# Side-chain preferences of a minibinder for a peptidase M17 N-terminal domain

The surface covered by the binder combined a largely hydrophobic β-strand, neighboring helices bearing tryptophan and phenylalanine, and scattered lysines and arginines. It belonged to the peptidase M17 leucyl aminopeptidase N-terminal domain-containing protein of a Deltaproteobacteria bacterium. The 92-residue minibinder met it with three helices and two long loops.

Target sequence: MTVESENQPPLRNAALRSADEVLLDSELPSLLVCSIFEDQRPLKGVAGALDWRLKGFLSRFVMNGHITGAHDEFVYVPIKHQGDVRHLMLVGLGAERGRRQSEVMLANLAQRVCAMNFKRVAVSRSSFPFLDESRIKKALKGVEVEITQ

Starting binder sequence: SFSAFFNALGAINKILDEGGEDAEEARALKEILLQKAGIIELPDEEFPGEDDEYPPEDADDEVFAKAYRKFEEYEKEHPELYPDPPLAKSRQ

Predicted complex (target, then binder):
């Protein structure tokens, strides 16, 4: 009898918790940081998967202009789920092909996140695809940081 | 303002972390503050097609748009579940 091997790619992504699980299923309160693009419609990737779990609320906010995805736009979305409040911060990256990530944007993010005094913060990999984990953790000094998908 | 909101939330969270006599009042204030921020309350009801899987990452845009149209239809039937919150945001 031949043992069938499961053909799964050995990706770093497979080792990371999904952003929606960290936001909605985690036992400990944390802030999830996720990015969106100004010109990606419908929402896709991590933002789209989050919106799916959030029953379309993010897409609704995009349609009514509350969230645009413009570069350096920060939107806080508190979510009541299963008796607890979950905390989402959306970071606009601007146009997908013209995306800018800079020390100024990291500083703006850090200022906002650190002011909130959450003990734990999760950062979606899609929020800062060109930055390594150490730069993100350095910007968020004094906060326990997890990198999610 | 965005700064004032996050400073207030941060001060409340700090009081809650310290766990002293003021913690119960801080929890009540946090609830009020989050209501003002436009807290989303996810409906308890199952949506039609809630068991459907999220489209693959490489699916065409039309597949995603079709999947999301069910939320638009549900909102049309249940507009009370989709308030227009003020959301705390900042830009540049």
């Amino acid at each position: 009898m031949t043992v069938e091997s499961e053909n799964q790619p050995p990706l770093r992504n497979a080792a990371l918790r999904s952003a929606d699980e960290v936001l909605l299923d985690s036992e400990l309160p944390s802030l999830l940081v996720c990015s969106i693009f100004e010109d990606q419609r419908p929402l896709k990737g991590v933002a789209g998967a989050l919106d799916w779990r959030l029953k379309g609320f993010l897409s609704r906010f995009v349609m009514n202009g509350h969230i645009t995805g413009a570069h350096d736009e920060f939107v806080y979305v508190p979510i009541k789920h299963q008796g607890d409040v979950r905390h989402l911060m959306l970071v606009g990256l601007g146009a997908e092909r013209g995306r800018r990530q800079s020390e100024v944007m990291l500083a703006n993010l850090a200022q906002r996140v650190c002011a909130m005094n959450f003990k734990r913060v999760a950062v979606s990999r899609s929020s800062f695809p060109f930055l390594d984990e150490s730069r993100i953790k350095k910007a968020l000094k004094g906060v326990e940081v997890e990198i999610t998908q | 303002s965005f700064s004032a909101f996050f400073n207030a939330l941060g001060a409340i969270n700090k009081i809650l972390d310290e766990g002293g006599e003021d913690a119960e009042e801080a929890r009540a204030l946090k609830e009020i503050l989050l209501q003002k921020a436009g807290i989303i309350e996810l409906p308890d009801e199952e949506f039609p097609g809630e068991d459907d899987e999220y489209p693959p990452e490489d699916a065409d845009d039309e597949v995603f748009a079709k999947a999301y149209r069910k939320f638009e239809e549900y909102e049309k039937e249940h507009p009370e579940l989709y308030p227009d919150p003020p959301l705390a945001k900042s830009r540049q």

All structures and outcomes were predicted by computation, and experiments might give different answers. Each round mutated the baseline, meaning the best binder design up to that point.

## Round 1: N13D+D84E

Binder N13, in helix 1, hydrogen-bonded to the backbone of target M116, while D84, in the C-terminal loop, bonded to target N64 and H66. With N13D+D84E, predicted affinity was essentially unchanged, and the baseline stood. D13 had no stable partner and E84 only grazed target R60 and N64, suggesting that the original bonds contributed little.

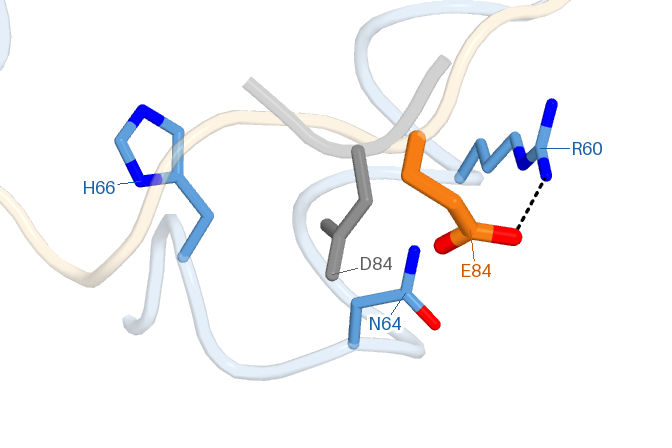
D84E near target R60, N64 and H66, with the old side chain gray, the new one orange and target residues blue. Dashes in these pictures mark polar contacts in a single prediction; the text goes by what most predictions agree on, which may be fewer bonds.

## Round 2: E25L+D84E

D84E was next paired with a mutation of E25, a helix 2 residue without lasting target contact. The design ranked level with the baseline and was set aside. Neither new side chain engaged the target, again implying that the hydrogen bonds of D84 were dispensable.

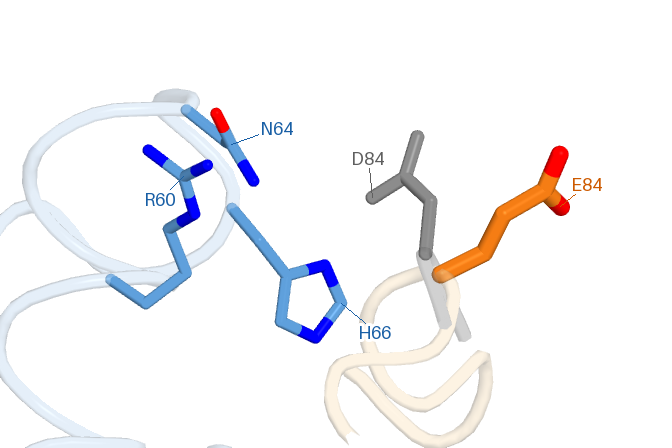
D84E beside target R60, N64 and H66.

## Round 3: I40Y+F64W

Binder I40, in the central loop, lay against target F57, F61, V77 and I79 and paired its backbone with target P78 and K80. F64, in helix 3, touched target P42 and K44. Enlarging both was computed to be neutral, and neither mutation was kept. Y40 preserved the pairing and added a hydrogen bond to the backbone of target L54, while W64 retained both partners, so these sites apparently had room to spare.

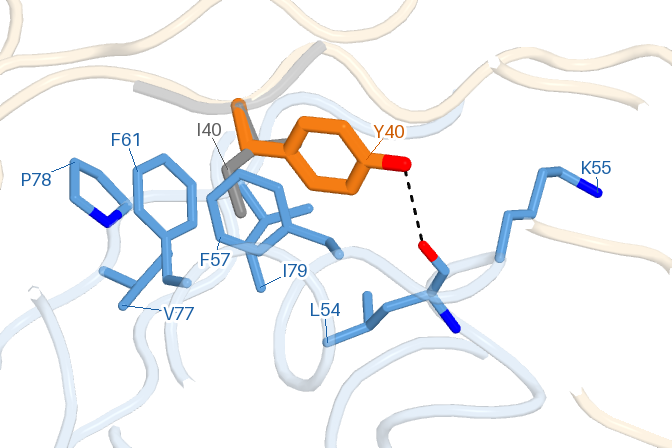
I40Y among target L54, F57, F61, V77 and I79.

## Round 4: G10P

In helix 1, the backbone of binder G10 hydrogen-bonded to target N117. The proline variant underperformed in silico and was discarded. P10 touched target A115, but the hydrogen bond disappeared, as did the contact between binder L9 and target Y76. Proline lacks an amide hydrogen and probably distorted the helix.

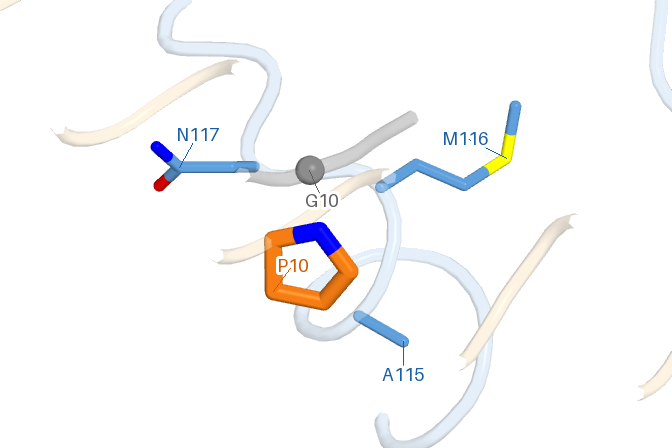
G10P beside target A115, M116 and N117.

## Round 5: F2L

Binder F2, at the start of helix 1, rested against target R112. Leucine ranked about the same and was not adopted. L2 made no persistent contact, which suggested that the ring's interaction with arginine was worth little.

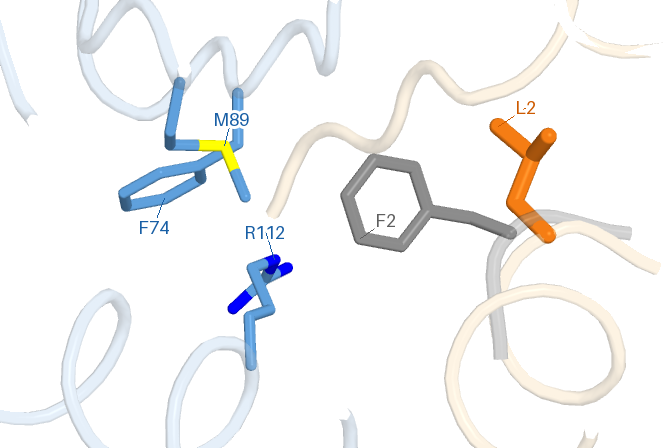
F2L near target F74, M89 and R112.

## Round 6: F47Y+A67L

Binder F47, in the central loop, touched target K55, and A67, in helix 3, touched target W52. F47Y+A67L left predicted affinity similar and the baseline in place. Both residues kept their partners, while nearby binder Y68 exchanged target G48 and W52 for P42. The added bulk seemed merely to rearrange the packing.

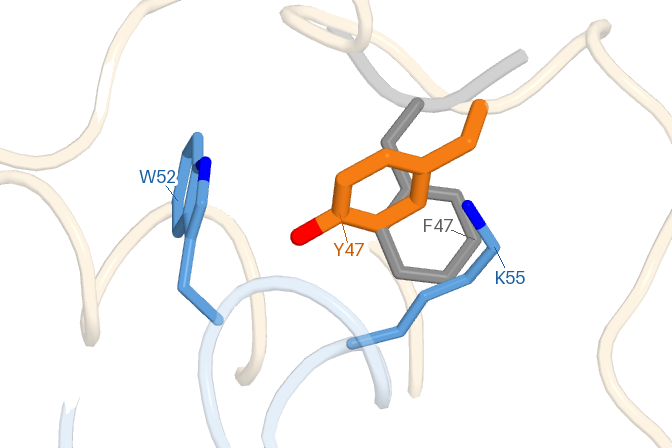
F47Y beside target W52 and K55.

## Round 7: L42F

Binder L42, in the central loop, sat among target L54, F57, I79 and H81. Phenylalanine performed comparably in silico and was not retained. It lost target H81 but kept the other partners and a backbone bond to target K80, consistent with a site that accepted either hydrophobic shape.

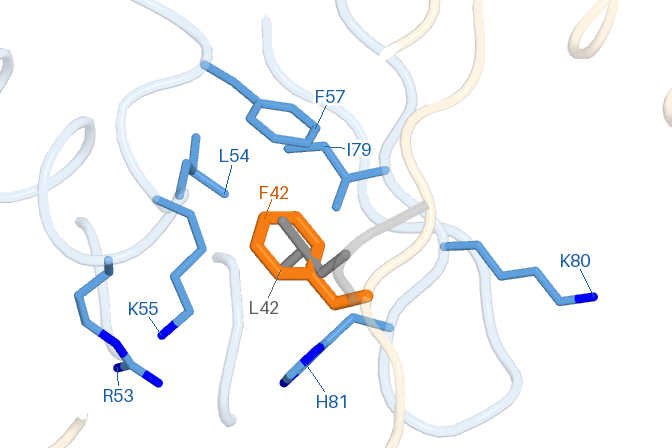
L42F among target L54, F57, I79, K80 and H81.

## Round 8: F6V

Binder F6 projected from helix 1 onto target Y76, M89 and M116. The valine variant was expected to be a stronger binder and became the baseline. V6 contacted target R112, A115 and M116, while binder F2 reached target M89 and binder A37 reached target Y76. The smaller side chain may have let its neighbors settle closer, although binder Y54 and Y68 lost hydrogen bonds to the target backbone.

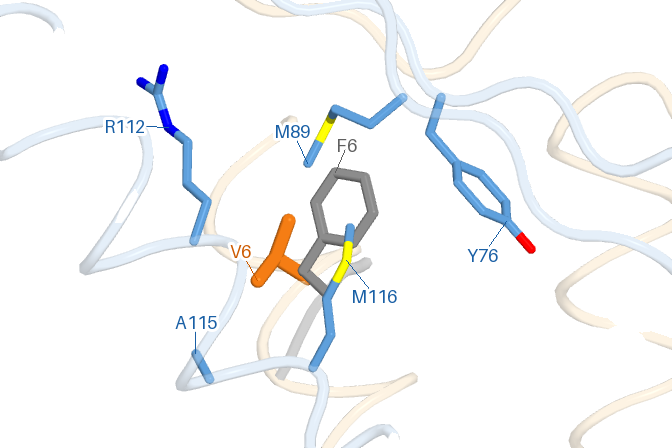
F6V among target Y76, M89, R112, A115 and M116.

## Round 9: Y54F

Binder Y54, in the central loop, covered target G48, A49 and W52. Removing its hydroxyl made no appreciable difference to the ranking, so the F6V baseline remained. F54 covered the same residues, suggesting that the ring alone sufficed for this packing.

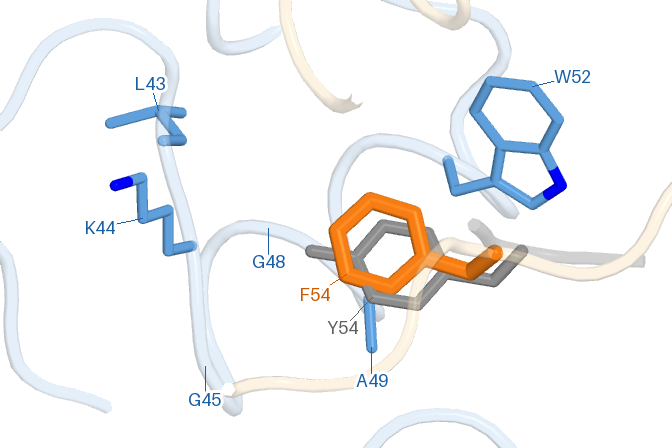
Y54F near target G48, A49 and W52.

## Round 10: I40Q+D52E

These central-loop mutations replaced I40, with its hydrophobic contacts and backbone pairing to target P78 and K80, and D52, whose backbone bonded to target W52. Predicted affinity was far lower, and the pair was rejected.

Q40 paired instead with target F74 and Y76 and bonded to the backbone of target H66, placing it elsewhere along the strand. E52 only brushed target W52. Because tyrosine had been tolerated at position 40, loss of a large nonpolar surface was a plausible cause, though neither mutation was tested alone.

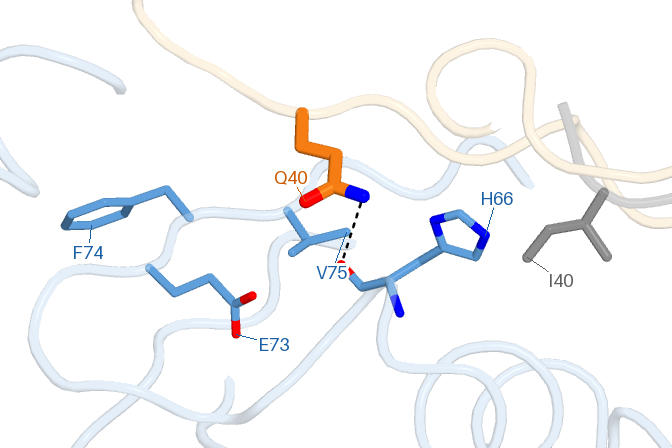
I40Q near target H66, E73, F74 and V75, with the old binder superimposed on the new pose.

## Round 11: L34V+D61S

Binder L34, in helix 2, touched target Y76 and V85, and D61, in helix 3, formed a salt bridge with target K44. L34V+D61S was computed to be neutral and was not carried forward. V34 contacted target P78 instead, and S61 hydrogen-bonded to target K44, perhaps compensating for the lost interactions.

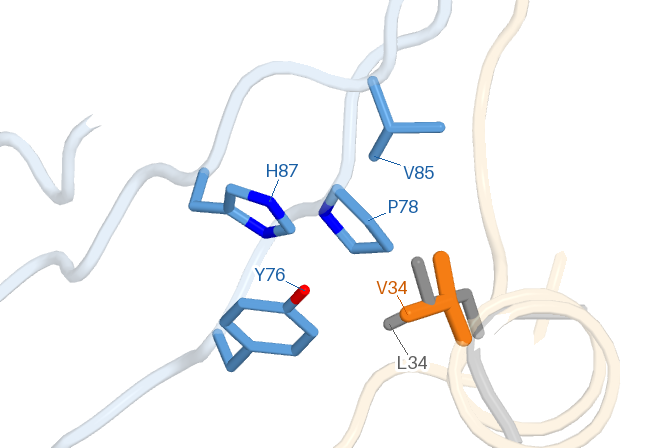
L34V near target Y76, P78, V85 and H87.

## Round 12: L34V+D84E

The same shortening of binder L34 accompanied a lengthening of D84, the partner of target N64 and H66. The result ranked alongside the baseline without replacing it. V34 again met target P78 and E84 held no steady contact, so neither original side chain appeared essential.

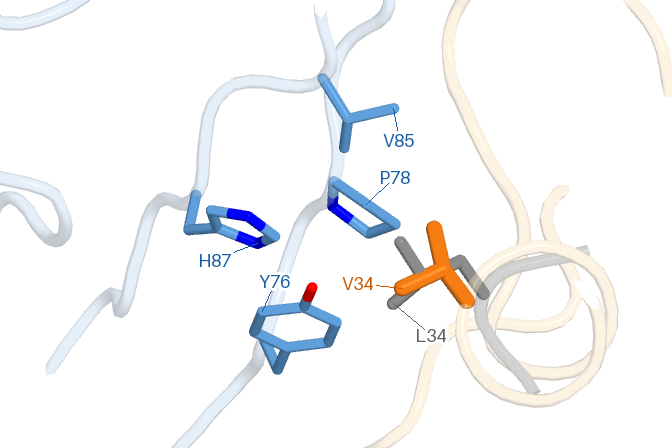
L34V beside target Y76, P78, V85 and H87.

## Round 13: P85N

Binder P85, in the C-terminal loop, made only glancing contact with target H66. Asparagine gave much the same predicted affinity and was not kept. N85 was equally peripheral, which probably explained the tolerance.

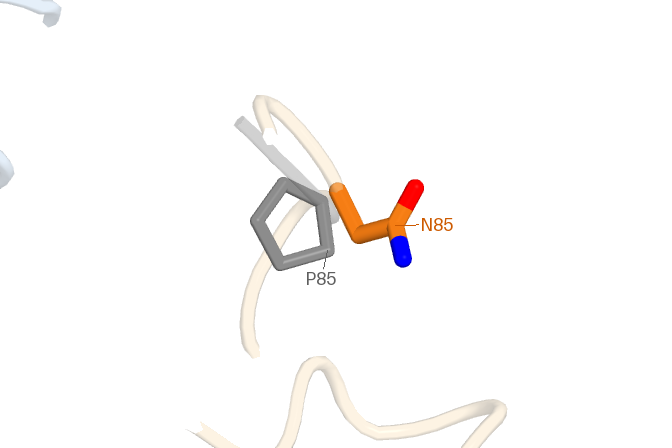
P85N, with no target residue near enough to be drawn.

## Round 14: F2L

In the F6V baseline, binder F2 touched target F74 and M89 as well as R112. Leucine was again neutral in silico, and phenylalanine stayed. L2 lost target M89 but held the other partners, suggesting that an aromatic ring was optional here too.

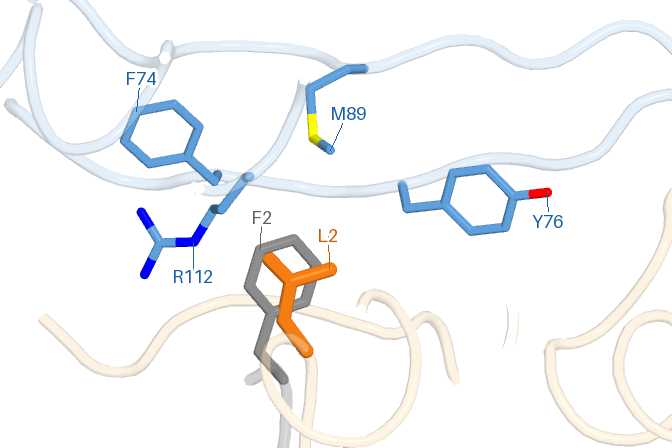
F2L near target F74, Y76, M89 and R112.

## Round 15: E53P+Y54K

In the central loop, binder E53 skimmed target W52, and Y54 lay over target G48, A49 and W52. E53P+Y54K outperformed the baseline in silico and replaced it.

K54 formed a salt bridge with target D20 and lay against target A49, W52 and R53, while P53 still made little contact. Lysine may have suited the site because its methylene groups could pack while its charged tip reached the carboxylate. Proline may also have stiffened the loop, and the two contributions could not be separated.

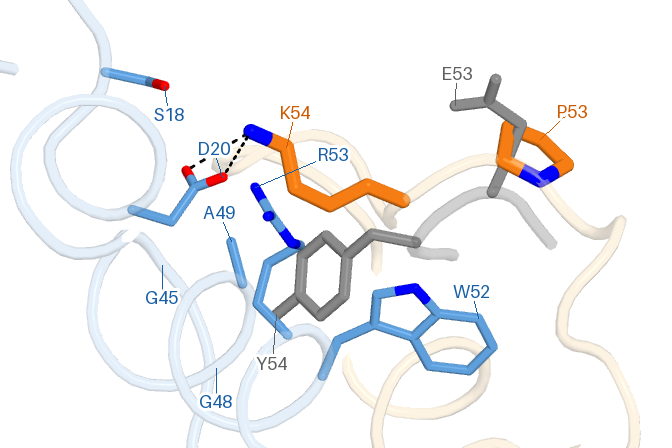
E53P+Y54K near target D20, A49, W52 and R53.

## Round 16: L34F+P43V

Binder L34 contacted target Y76 and V85, and P43, in the central loop, leaned on target K55. L34F+P43V ranked about even with the new baseline, which was retained. F34 touched target P78, V85 and H87, and the backbone of V43 bonded to target K55, apparently an exchange of similarly useful interactions.

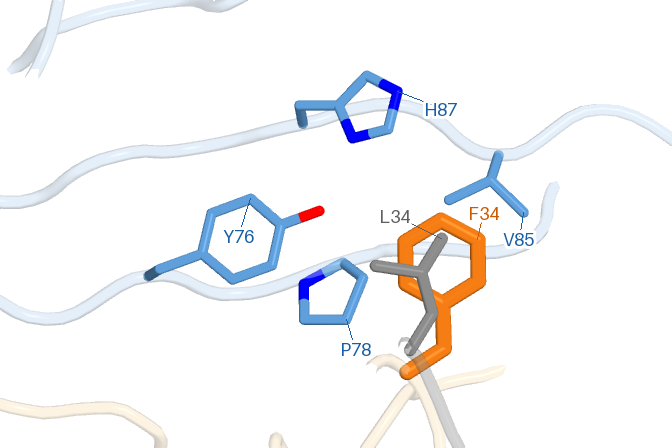
L34F among target Y76, P78, V85 and H87.

## Round 17: Y82D+A88W

In the C-terminal loop, binder Y82 rested on target F57 and R60 and hydrogen-bonded to the backbone of target K55, while A88 paired with target Y76. The double mutation was computed to be unfavorable and was dropped.

D82 scarcely reached target F57, and binder P83 lost its contact with that ring. W88 kept the backbone pairing but no longer packed against target Y76. Removing the tyrosine likely loosened the loop, although the bulky tryptophan may have contributed.

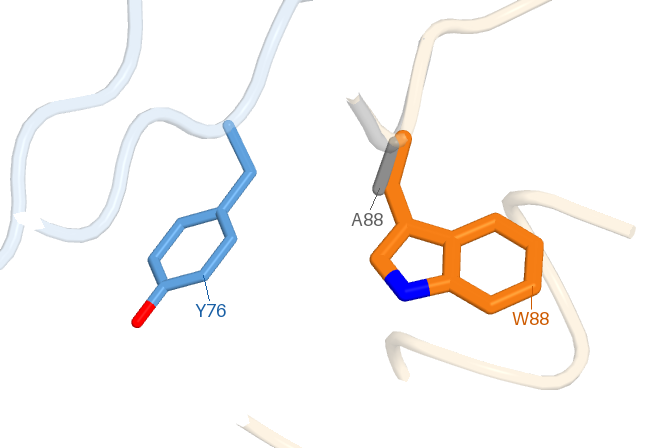
A88W beside target Y76.

## The design carrying F6V+E53P+Y54K

The best design overall carried F6V+E53P+Y54K. It ranked far better than the starting binder, and its interface was predicted with confidence.

Final binder sequence: SFSAFVNALGAINKILDEGGEDAEEARALKEILLQKAGIIELPDEEFPGEDDPKPPEDADDEVFAKAYRKFEEYEKEHPELYPDPPLAKSRQ

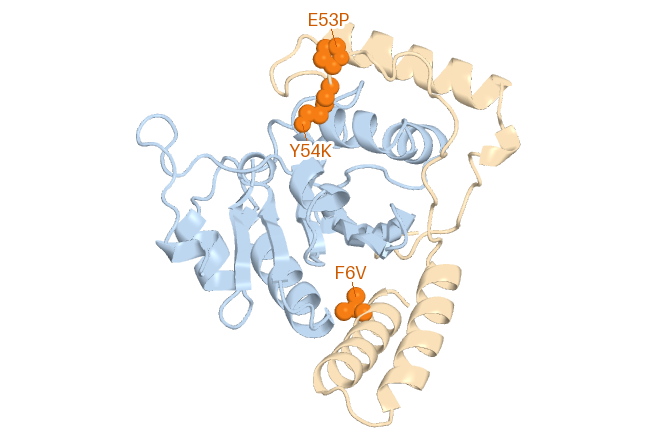
The final complex, with the target pale blue, the binder pale orange and side chains that differ from the start as orange spheres.

In the model, binder I40, A88 and S90 paired with the target backbone between F74 and K80. Binder I40, L42 and Y82 surrounded target F57, and binder F47, K54 and F71 covered target W52.

The predictions favored large hydrophobic or aromatic side chains at binder positions 40 and 42, valine over phenylalanine at 6, and proline at 53 together with a lysine at 54 that reached target D20. They also favored keeping Y82 with A88, and were largely indifferent to the substitutions tried at 2, 34, 84 and 85. They argued against proline at position 10 in helix 1, and against the combinations that put glutamine at 40 or aspartate at 82, where the original side chains covered nonpolar target surface.